Nanobody edits against a Firestonebacteria winged helix-turn-helix protein

The target was a winged helix-turn-helix domain-containing protein from Candidatus Firestonebacteria, possibly a single domain of it.

Target sequence: MIQEFLSSPGKIWTYLREHGESSVYKMKKDLSMTDSMLYIGIGWLAKEGKLDIRRDDGSLKVRLIQ

Starting nanobody, numbered sequentially along the chain: QVQLQESGGGLVQPGGSLRLSCAASGSVDFILVAGWYRQAPGKQREQVATIFADDDTRYADSVKGRFTISRDNAKNTVYLQMNSLKPEDTAVYYCNAFLFSSLRGLQDSWGQGTQVTVSS

Predicted complex (target, then binder):
Amino acid sequence: MIQEFLSSPGKIWTYLREHGESSVYKMKKDLSMTDSMLYIGIGWLAKEGKLDIRRDDGSLKVRLIQ
Amino acid sequence: QVQLQESGGGLVQPGGSLRLSCAASGSVDFILVAGWYRQAPGKQREQVATIFADDDTRYADSVKGRFTISRDNAKNTVYLQMNSLKPEDTAVYYCNAFLFSSLRGLQDSWGQGTQVTVSS
Repeated sequence: MIQEFLSSPGKIWTYLREHGESSVYKMKKDLSMTDSMLYIGIGWLAKEGKLDIRRDDGSLKVRLIQ
Repeated sequence: QVQLQESGGGLVQPGGSLRLSCAASGSVDFILVAGWYRQAPGKQREQVATIFADDDTRYADSVKGRFTISRDNAKNTVYLQMNSLKPEDTAVYYCNAFLFSSLRGLQDSWGQGTQVTVSS
């Protein structure tokens, strides 16, 4: 429920801090998240101005904004 | 602005124990992830222990089985219980939290660090 939503943005943020810009596919696999939890967390971080999202030939890449 | 204040560092003999505390002050609605990092002289800062909002934890291999991270949500405080301390644990330990407040949104906050020295 609400706790599930709270867990994904911190895990995504931590992942990107450690690995740098990453594809959504790689993050989903490495974090073992469902699509729903991954995209909700990405959405929250992006709304707060913490992510840059770019499309790279059919895949999405995300990185932290400094 | 949220401030993180560490306490509990000090000098201890090998095999001893210390408990670090990190208290968040100011307006905090929830902590999304918090953890402890350490930096020894001449080395890069390294992750030691991390606790996520669902209480999932992660530890550096060098401290597994000896260190335990925990949190008290009512006090907005994160703890690091350090047992079986070794000289190689000597470092400045930093608290870090990625947190949300309705006043400022998401913030990445760091404490000033607390010295842990393990020597005979």

All structures and binding effects described here were computed, and none were measured.

In round 1, L32Q/F52Y/F98R was predicted to bind worse than the starting design. In the nanobody, F52 of CDR2 had rested against target G10, K11 and T14, F98 of CDR3 against target W13 and L45, and L32 of CDR1 had only grazed the surface. The variant could not be placed reliably, so its contacts were unknown. Putting a charged arginine against a hydrophobic patch was a plausible cost.

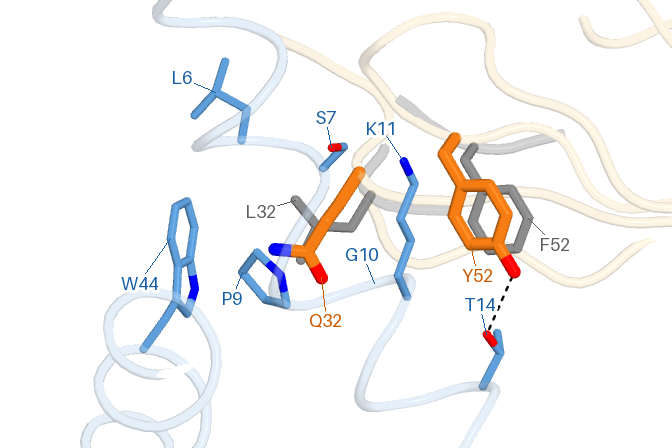
F52Y and L32Q near target L6, G10, K11, T14 and W44, with old side chains in gray, new ones in orange and target residues in blue. The close-ups each come from a single predicted structure, whose polar contacts are dashed; the discussion ignores those that don't recur across predictions.

Round 2 tried R58V/D108Y, which was predicted to weaken binding greatly. R58 in CDR2 had formed a salt bridge with target E18, and D108 in CDR3 had lain against target W13. No dependable model emerged, but valine could not have kept the salt bridge, and tyrosine may have been too bulky at 108.

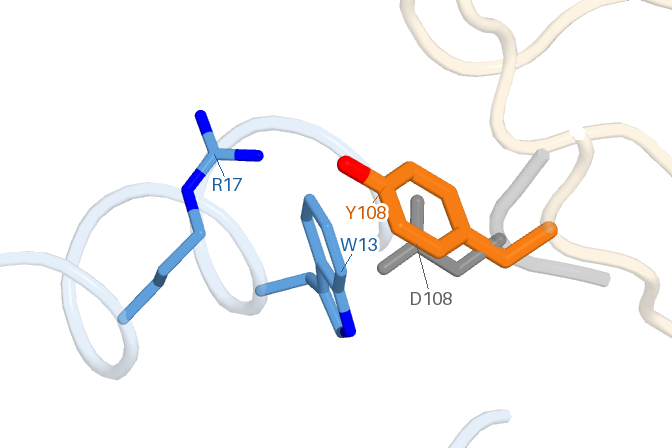
D108Y beside target W13 and R17.

In round 3, V33T/F52S/R58Y was predicted to bind far worse, and its position on the target was uncertain. V33 in CDR1 had covered target G10 and W13. Together the edits made that contact more polar, removed the ring at 52 and took away the charge facing target E18. Any of these could have mattered.

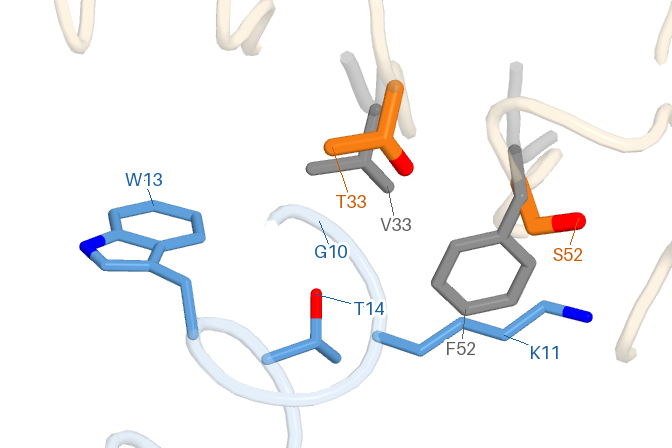
V33T and F52S, overlaid on the earlier design's pose, near target G10, K11, W13 and T14.

Round 4 tested A53Y/L106Q, which was predicted to strengthen binding. In CDR2, A53 had reached only target L6, whereas the larger tyrosine spread over Q3, L6 and S7. In CDR3, L106 had contacted target E48 and K50 and hydrogen-bonded to both through its backbone. Q106 kept those contacts and the backbone bond to E48, though not the one to K50. It also reached target W44 and L45, and its amide bonded to the W44 backbone. The broader coverage probably outweighed the losses, which included nanobody D56 no longer lying closely against target K11. Both edits were carried forward.

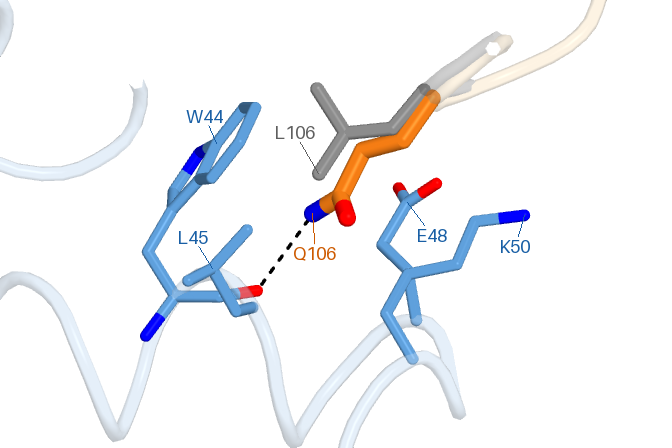
L106Q among target W44, L45, E48 and K50.

In round 5, F52W/R58K/F100Y was predicted to bind better than the best design so far. W52 covered target G10, K11 and T14 as phenylalanine had, and added hydrogen bonds to T14 and the G10 backbone. K58 preserved the salt bridge to target E18, and Y100 in CDR3 stayed against target W44. Each edit retained its side chain's aromatic or positive character. The new bonds may have helped, although no edit was tested alone. All three were kept.

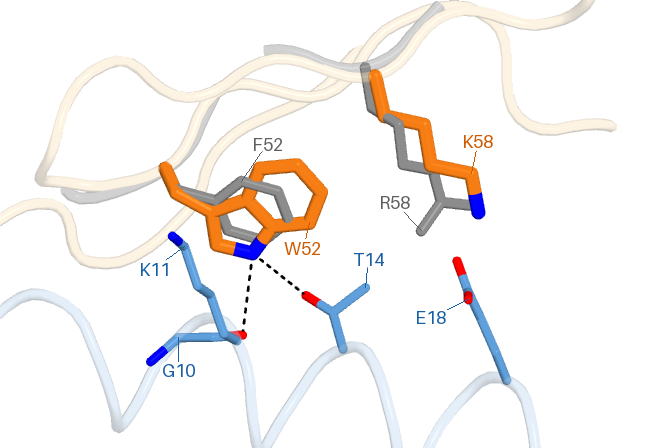
F52W and R58K with target G10, K11, T14 and E18.

Round 6 introduced V33S/D56E/D108E, and binding was predicted to weaken sharply. S33 still touched target G10 but lost W13. E56 in CDR2 kept the salt bridge to target K11 and added close contact with it, while E108 stayed on target W13 and gained a salt bridge to R17. The added ion pair did not rescue the design, which suggested that the hydrophobic contact at 33 mattered more.

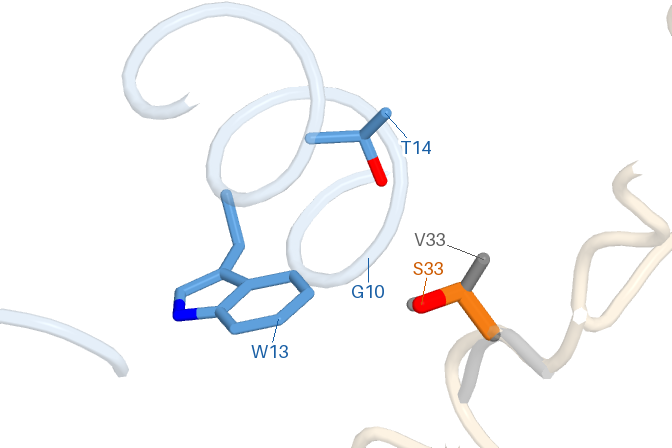
V33S near target G10, W13 and T14.

In round 7, L32F/F98K was predicted to bind much worse. In the best design so far, L32 touched target W44, and F98 sat against target W13, W44 and L45. The variant had no trustworthy placement. Lysine, like arginine earlier, probably suited this nonpolar patch poorly, though the larger ring at 32 may also have interfered.

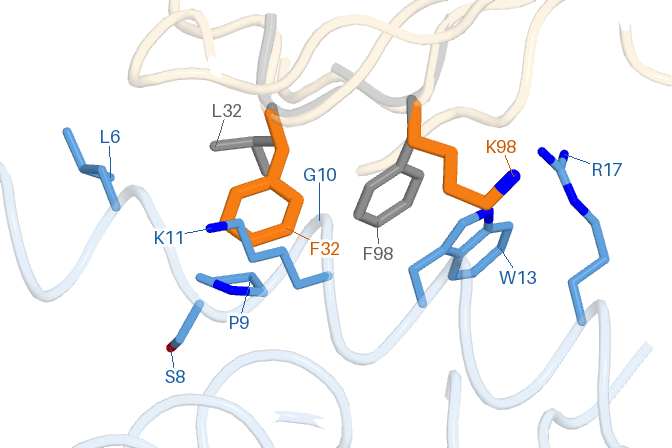
L32F and F98K, overlaid on the earlier design's pose, with target L6, P9, G10, W13 and R17.

Round 8 combined L32I/G105Y/D108E, which was predicted to weaken binding substantially. I32 added target P9 to the W44 contact. Y105 in CDR3 lay against target E48, which glycine had only brushed, and E108 again paired with target R17. Elsewhere, nanobody D56 regained close contact with target K11, and F98 lost target W44. These mostly added contacts did not explain so large a decline.

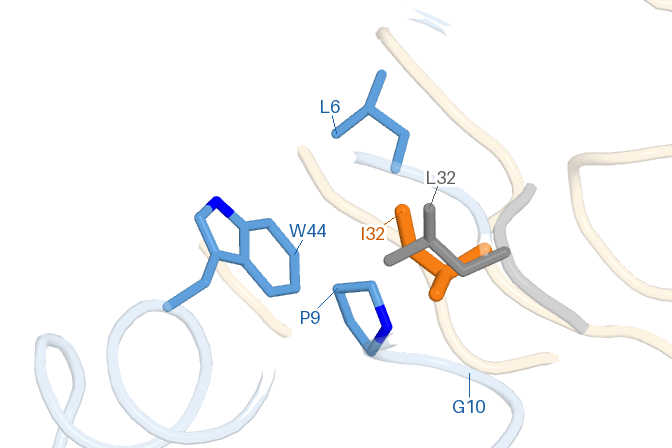
L32I beside target L6, P9, G10 and W44.

In round 9, V28I/F30W/W52F was predicted to strengthen binding. In CDR1, F30 by then touched only target L6, and the larger W30 spanned both L6 and W44. Position 28 made no lasting contact before or after. Restoring F52 gave up the hydrogen bonds to target G10 and T14 but kept the ring against G10, K11 and T14, so those bonds appeared dispensable. The wider hydrophobic contact at 30 was the likeliest source of the gain. All three edits were carried forward.

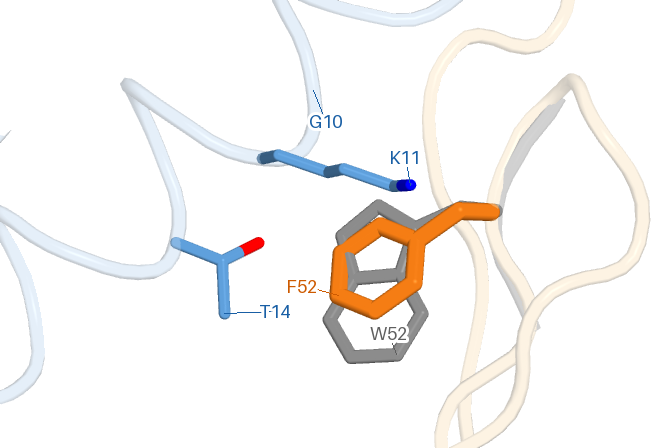
W52F against target G10, K11 and T14.

Round 10 tried W30Y/V33N/F52D, which was predicted to bind far worse than the best design so far. Y30 kept target L6 but lost W44. N33 exchanged the contacts with target G10 and W13 for a hydrogen bond to T14, and D52 formed a salt bridge with target K11 while leaving G10 and T14. The new polar bonds apparently could not replace the lost nonpolar coverage.

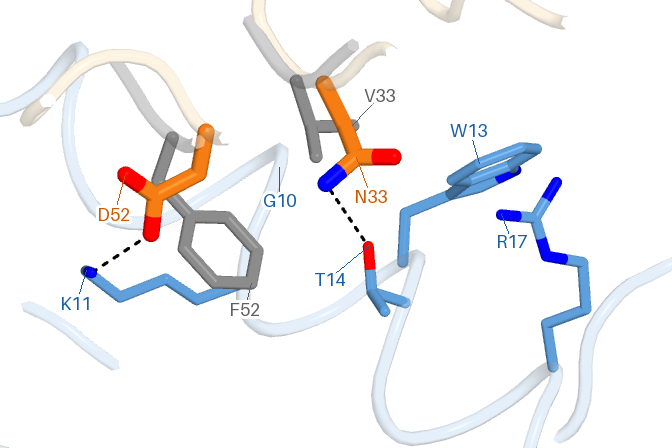
V33N and F52D near target G10, K11, W13, T14 and R17.

In round 11, F98I/Y100F/G105A was predicted to weaken binding greatly, and the complex could not be modelled with confidence. Phenylalanine at 100 had already contacted target W44 in earlier designs, so it seemed the least likely cause. Isoleucine may have covered target W13 and L45 less well than a flat ring, or alanine may have restricted the loop near target E48.

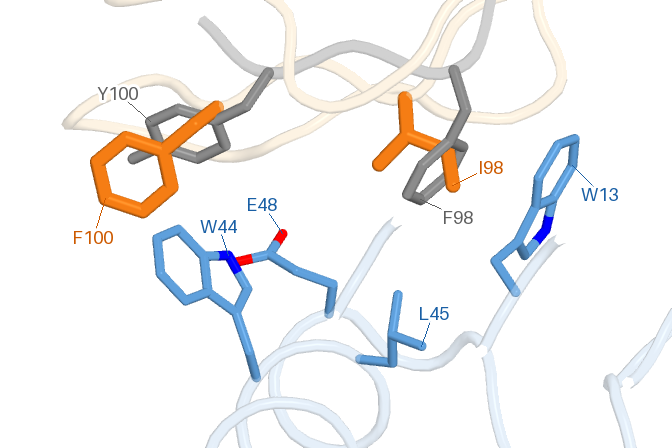
F98I and Y100F with target W13, W44, L45 and E48.

Round 12 tested L32I/V33N/D54T, which was predicted to bind much worse. D54 in CDR2 had touched target S7 and formed a salt bridge with K11. Although the new contacts were unresolved, threonine lacked the charge for that bridge, and asparagine again put a polar group where valine had met target W13.

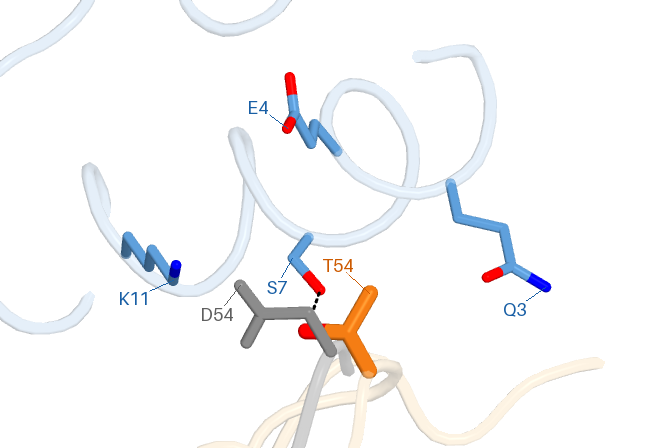
D54T near target Q3, E4, S7 and K11.

In round 13, Y53F/F98L/D108E was predicted to weaken binding sharply. F53 kept the tyrosine's contacts with target L6 and S7, and E108 again added a salt bridge to target R17. L98 held target W13 but no longer reached L45. That loss was the most visible explanation, although a cost from E108 or the missing hydroxyl at 53 could not be excluded.

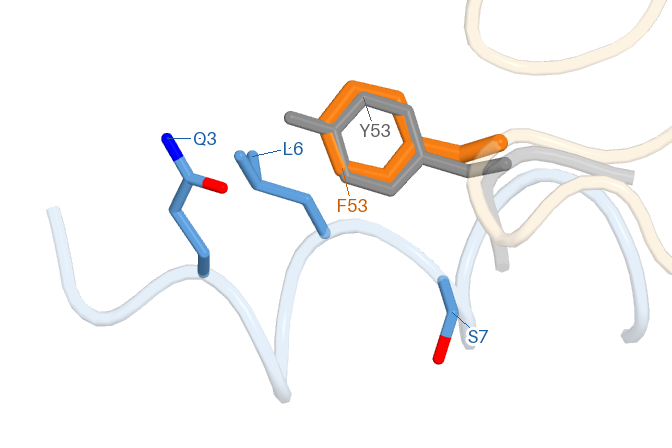
Y53F beside target Q3, L6 and S7.

Round 14 brought V33F/D54N/N96S, which was predicted to bind far worse and gave no reliable complex. N96 in CDR3 had hydrogen-bonded to target R17, and serine may have been too short to do so. N54 removed a charge facing target K11. Because glycine has no side chain, target G10 allows a close approach to the helix, and a ring at 33 may have obstructed it.

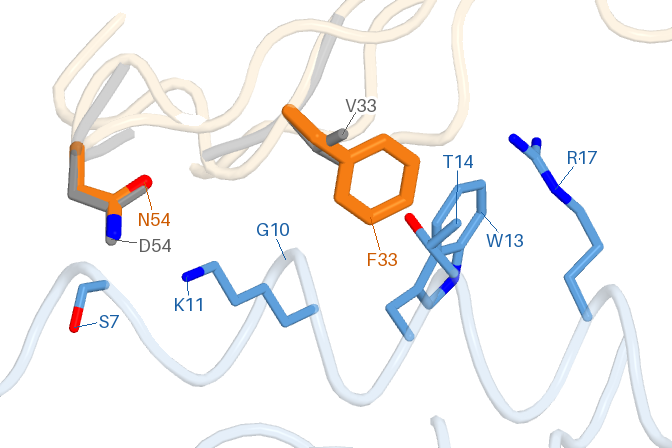
V33F and D54N, overlaid on the earlier design's pose, near target S7, G10, K11 and W13.

In round 15, K58H/D108M was predicted to weaken binding greatly, leaving the binding mode uncertain. Histidine, shorter than lysine and mostly neutral, was probably a poor partner for target E18. Methionine also replaced the small acid beside target W13, so the two effects could not be separated.

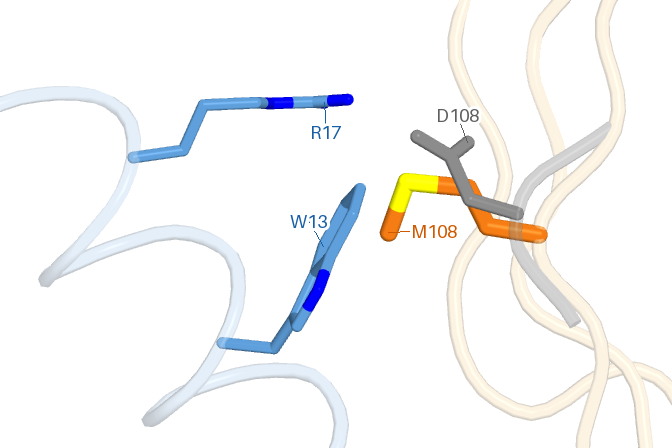
D108M, overlaid on the earlier design's pose, beside target W13 and R17.

Round 16 tried V33I/D56N/G105L, which was predicted to bind much worse. No convincing placement was found. N56 could not retain the salt bridge to target K11, while the other edits added bulk near target G10 and W13 at 33 and near target E48 at 105. Either the lost charge or crowding could have been responsible.

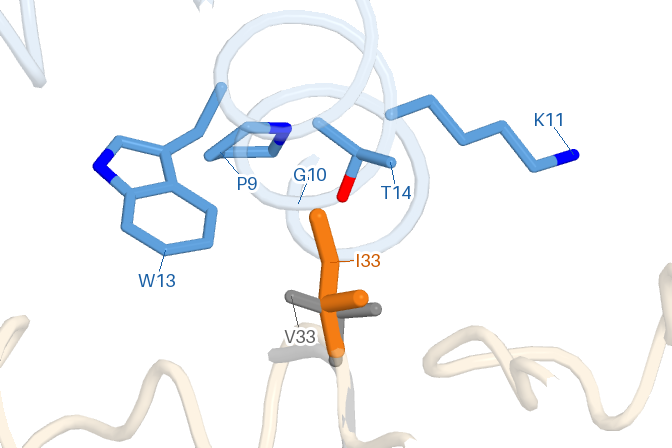
V33I, overlaid on the earlier design's pose, near target P9, G10, K11, W13 and T14.

In round 17, V33L/Y53I/D54N was predicted to weaken binding substantially, again without an interpretable complex. The edits enlarged the side chain facing target G10 and W13, removed the ring lying over target L6 and S7, and neutralized a partner of target K11. Keeping 33 and 53 hydrophobic was not enough in this combination.

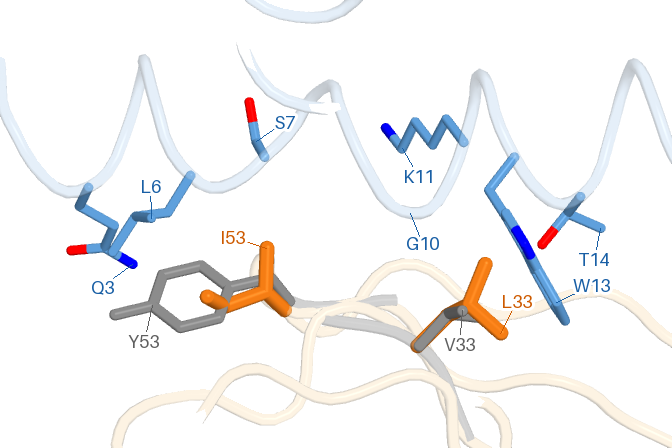
Y53I and V33L, overlaid on the earlier design's pose, with target L6, S7, G10 and W13.

Round 18 tested D54S/N96K, which was predicted to bind far worse. Its contacts could not be established. Serine gave up the salt bridge to target K11, and lysine put a positive charge where asparagine had bonded to target R17. Both edits probably made the nanobody a poorer match for these basic residues.

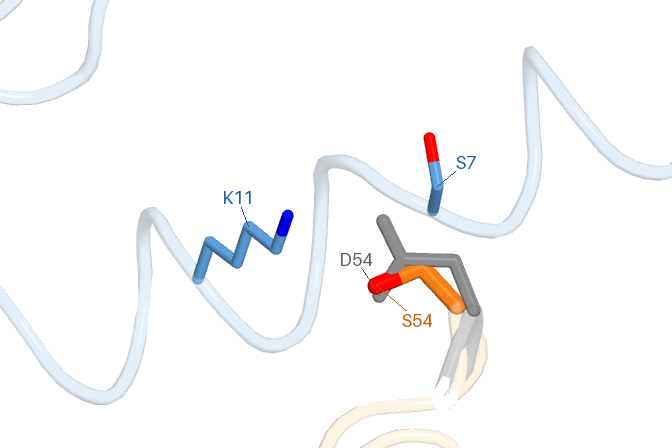
D54S, overlaid on the earlier design's pose, beside target S7 and K11.

In round 19, N96Y/F98D/D108E was predicted to weaken binding greatly, and no secure placement emerged. Aspartate replaced the ring against target W13 and L45 with a small charged group that would be costly to bury. Tyrosine at 96 may also have disrupted the hydrogen bond to target R17.

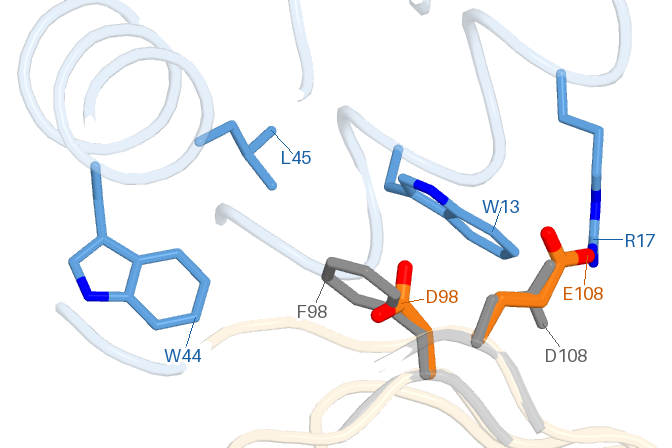
F98D and D108E, overlaid on the earlier design's pose, with target W13, R17, W44 and L45.

The best design overall came from round 9 and differed from the start by V28I/F30W/A53Y/R58K/F100Y/L106Q. It was predicted to bind far better than the starting nanobody, with a confidently modelled interface.

Final sequence: QVQLQESGGGLVQPGGSLRLSCAASGSIDWILVAGWYRQAPGKQREQVATIFYDDDTKYADSVKGRFTISRDNAKNTVYLQMNSLKPEDTAVYYCNAFLYSSLRGQQDSWGQGTQVTVSS

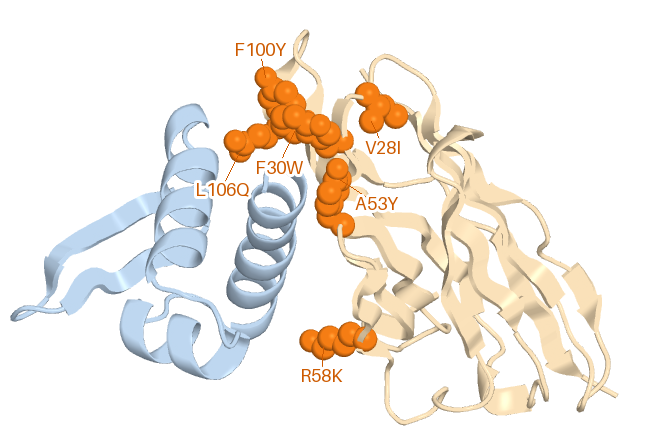
The whole final complex, with the target in pale blue, the nanobody in pale orange and side chains that differ from the start as orange spheres.

Because edits always came in groups, the preferences at individual positions were inferences. The predictions favored broad hydrophobic and aromatic coverage of the target's helices: nanobody W30 across target L6 and W44, L32 and Y100 on target W44, Y53 over target L6 and S7, and F98 against target W13 and L45. Phenylalanine or tryptophan suited nanobody position 52, over target G10, K11 and T14, and compact valine suited 33, against target G10 and W13. Every variant that replaced V33 or F98 was predicted to bind worse.

Around that core, the predictions favored matching the target's polar groups: nanobody D54 and D56 for target K11, lysine or arginine at 58 for target E18, N96 and the unedited framework residue Y37 for target R17, and Q106 for the target backbone at W44 and E48. They disfavored combinations that removed those charges, put charge at 98, or traded nonpolar coverage at 33 and 52 for polar bonds. Nanobody G105 and D108 also seemed best left alone, since neither added contact with target E48 nor an extra salt bridge to target R17 ever accompanied a predicted gain in binding.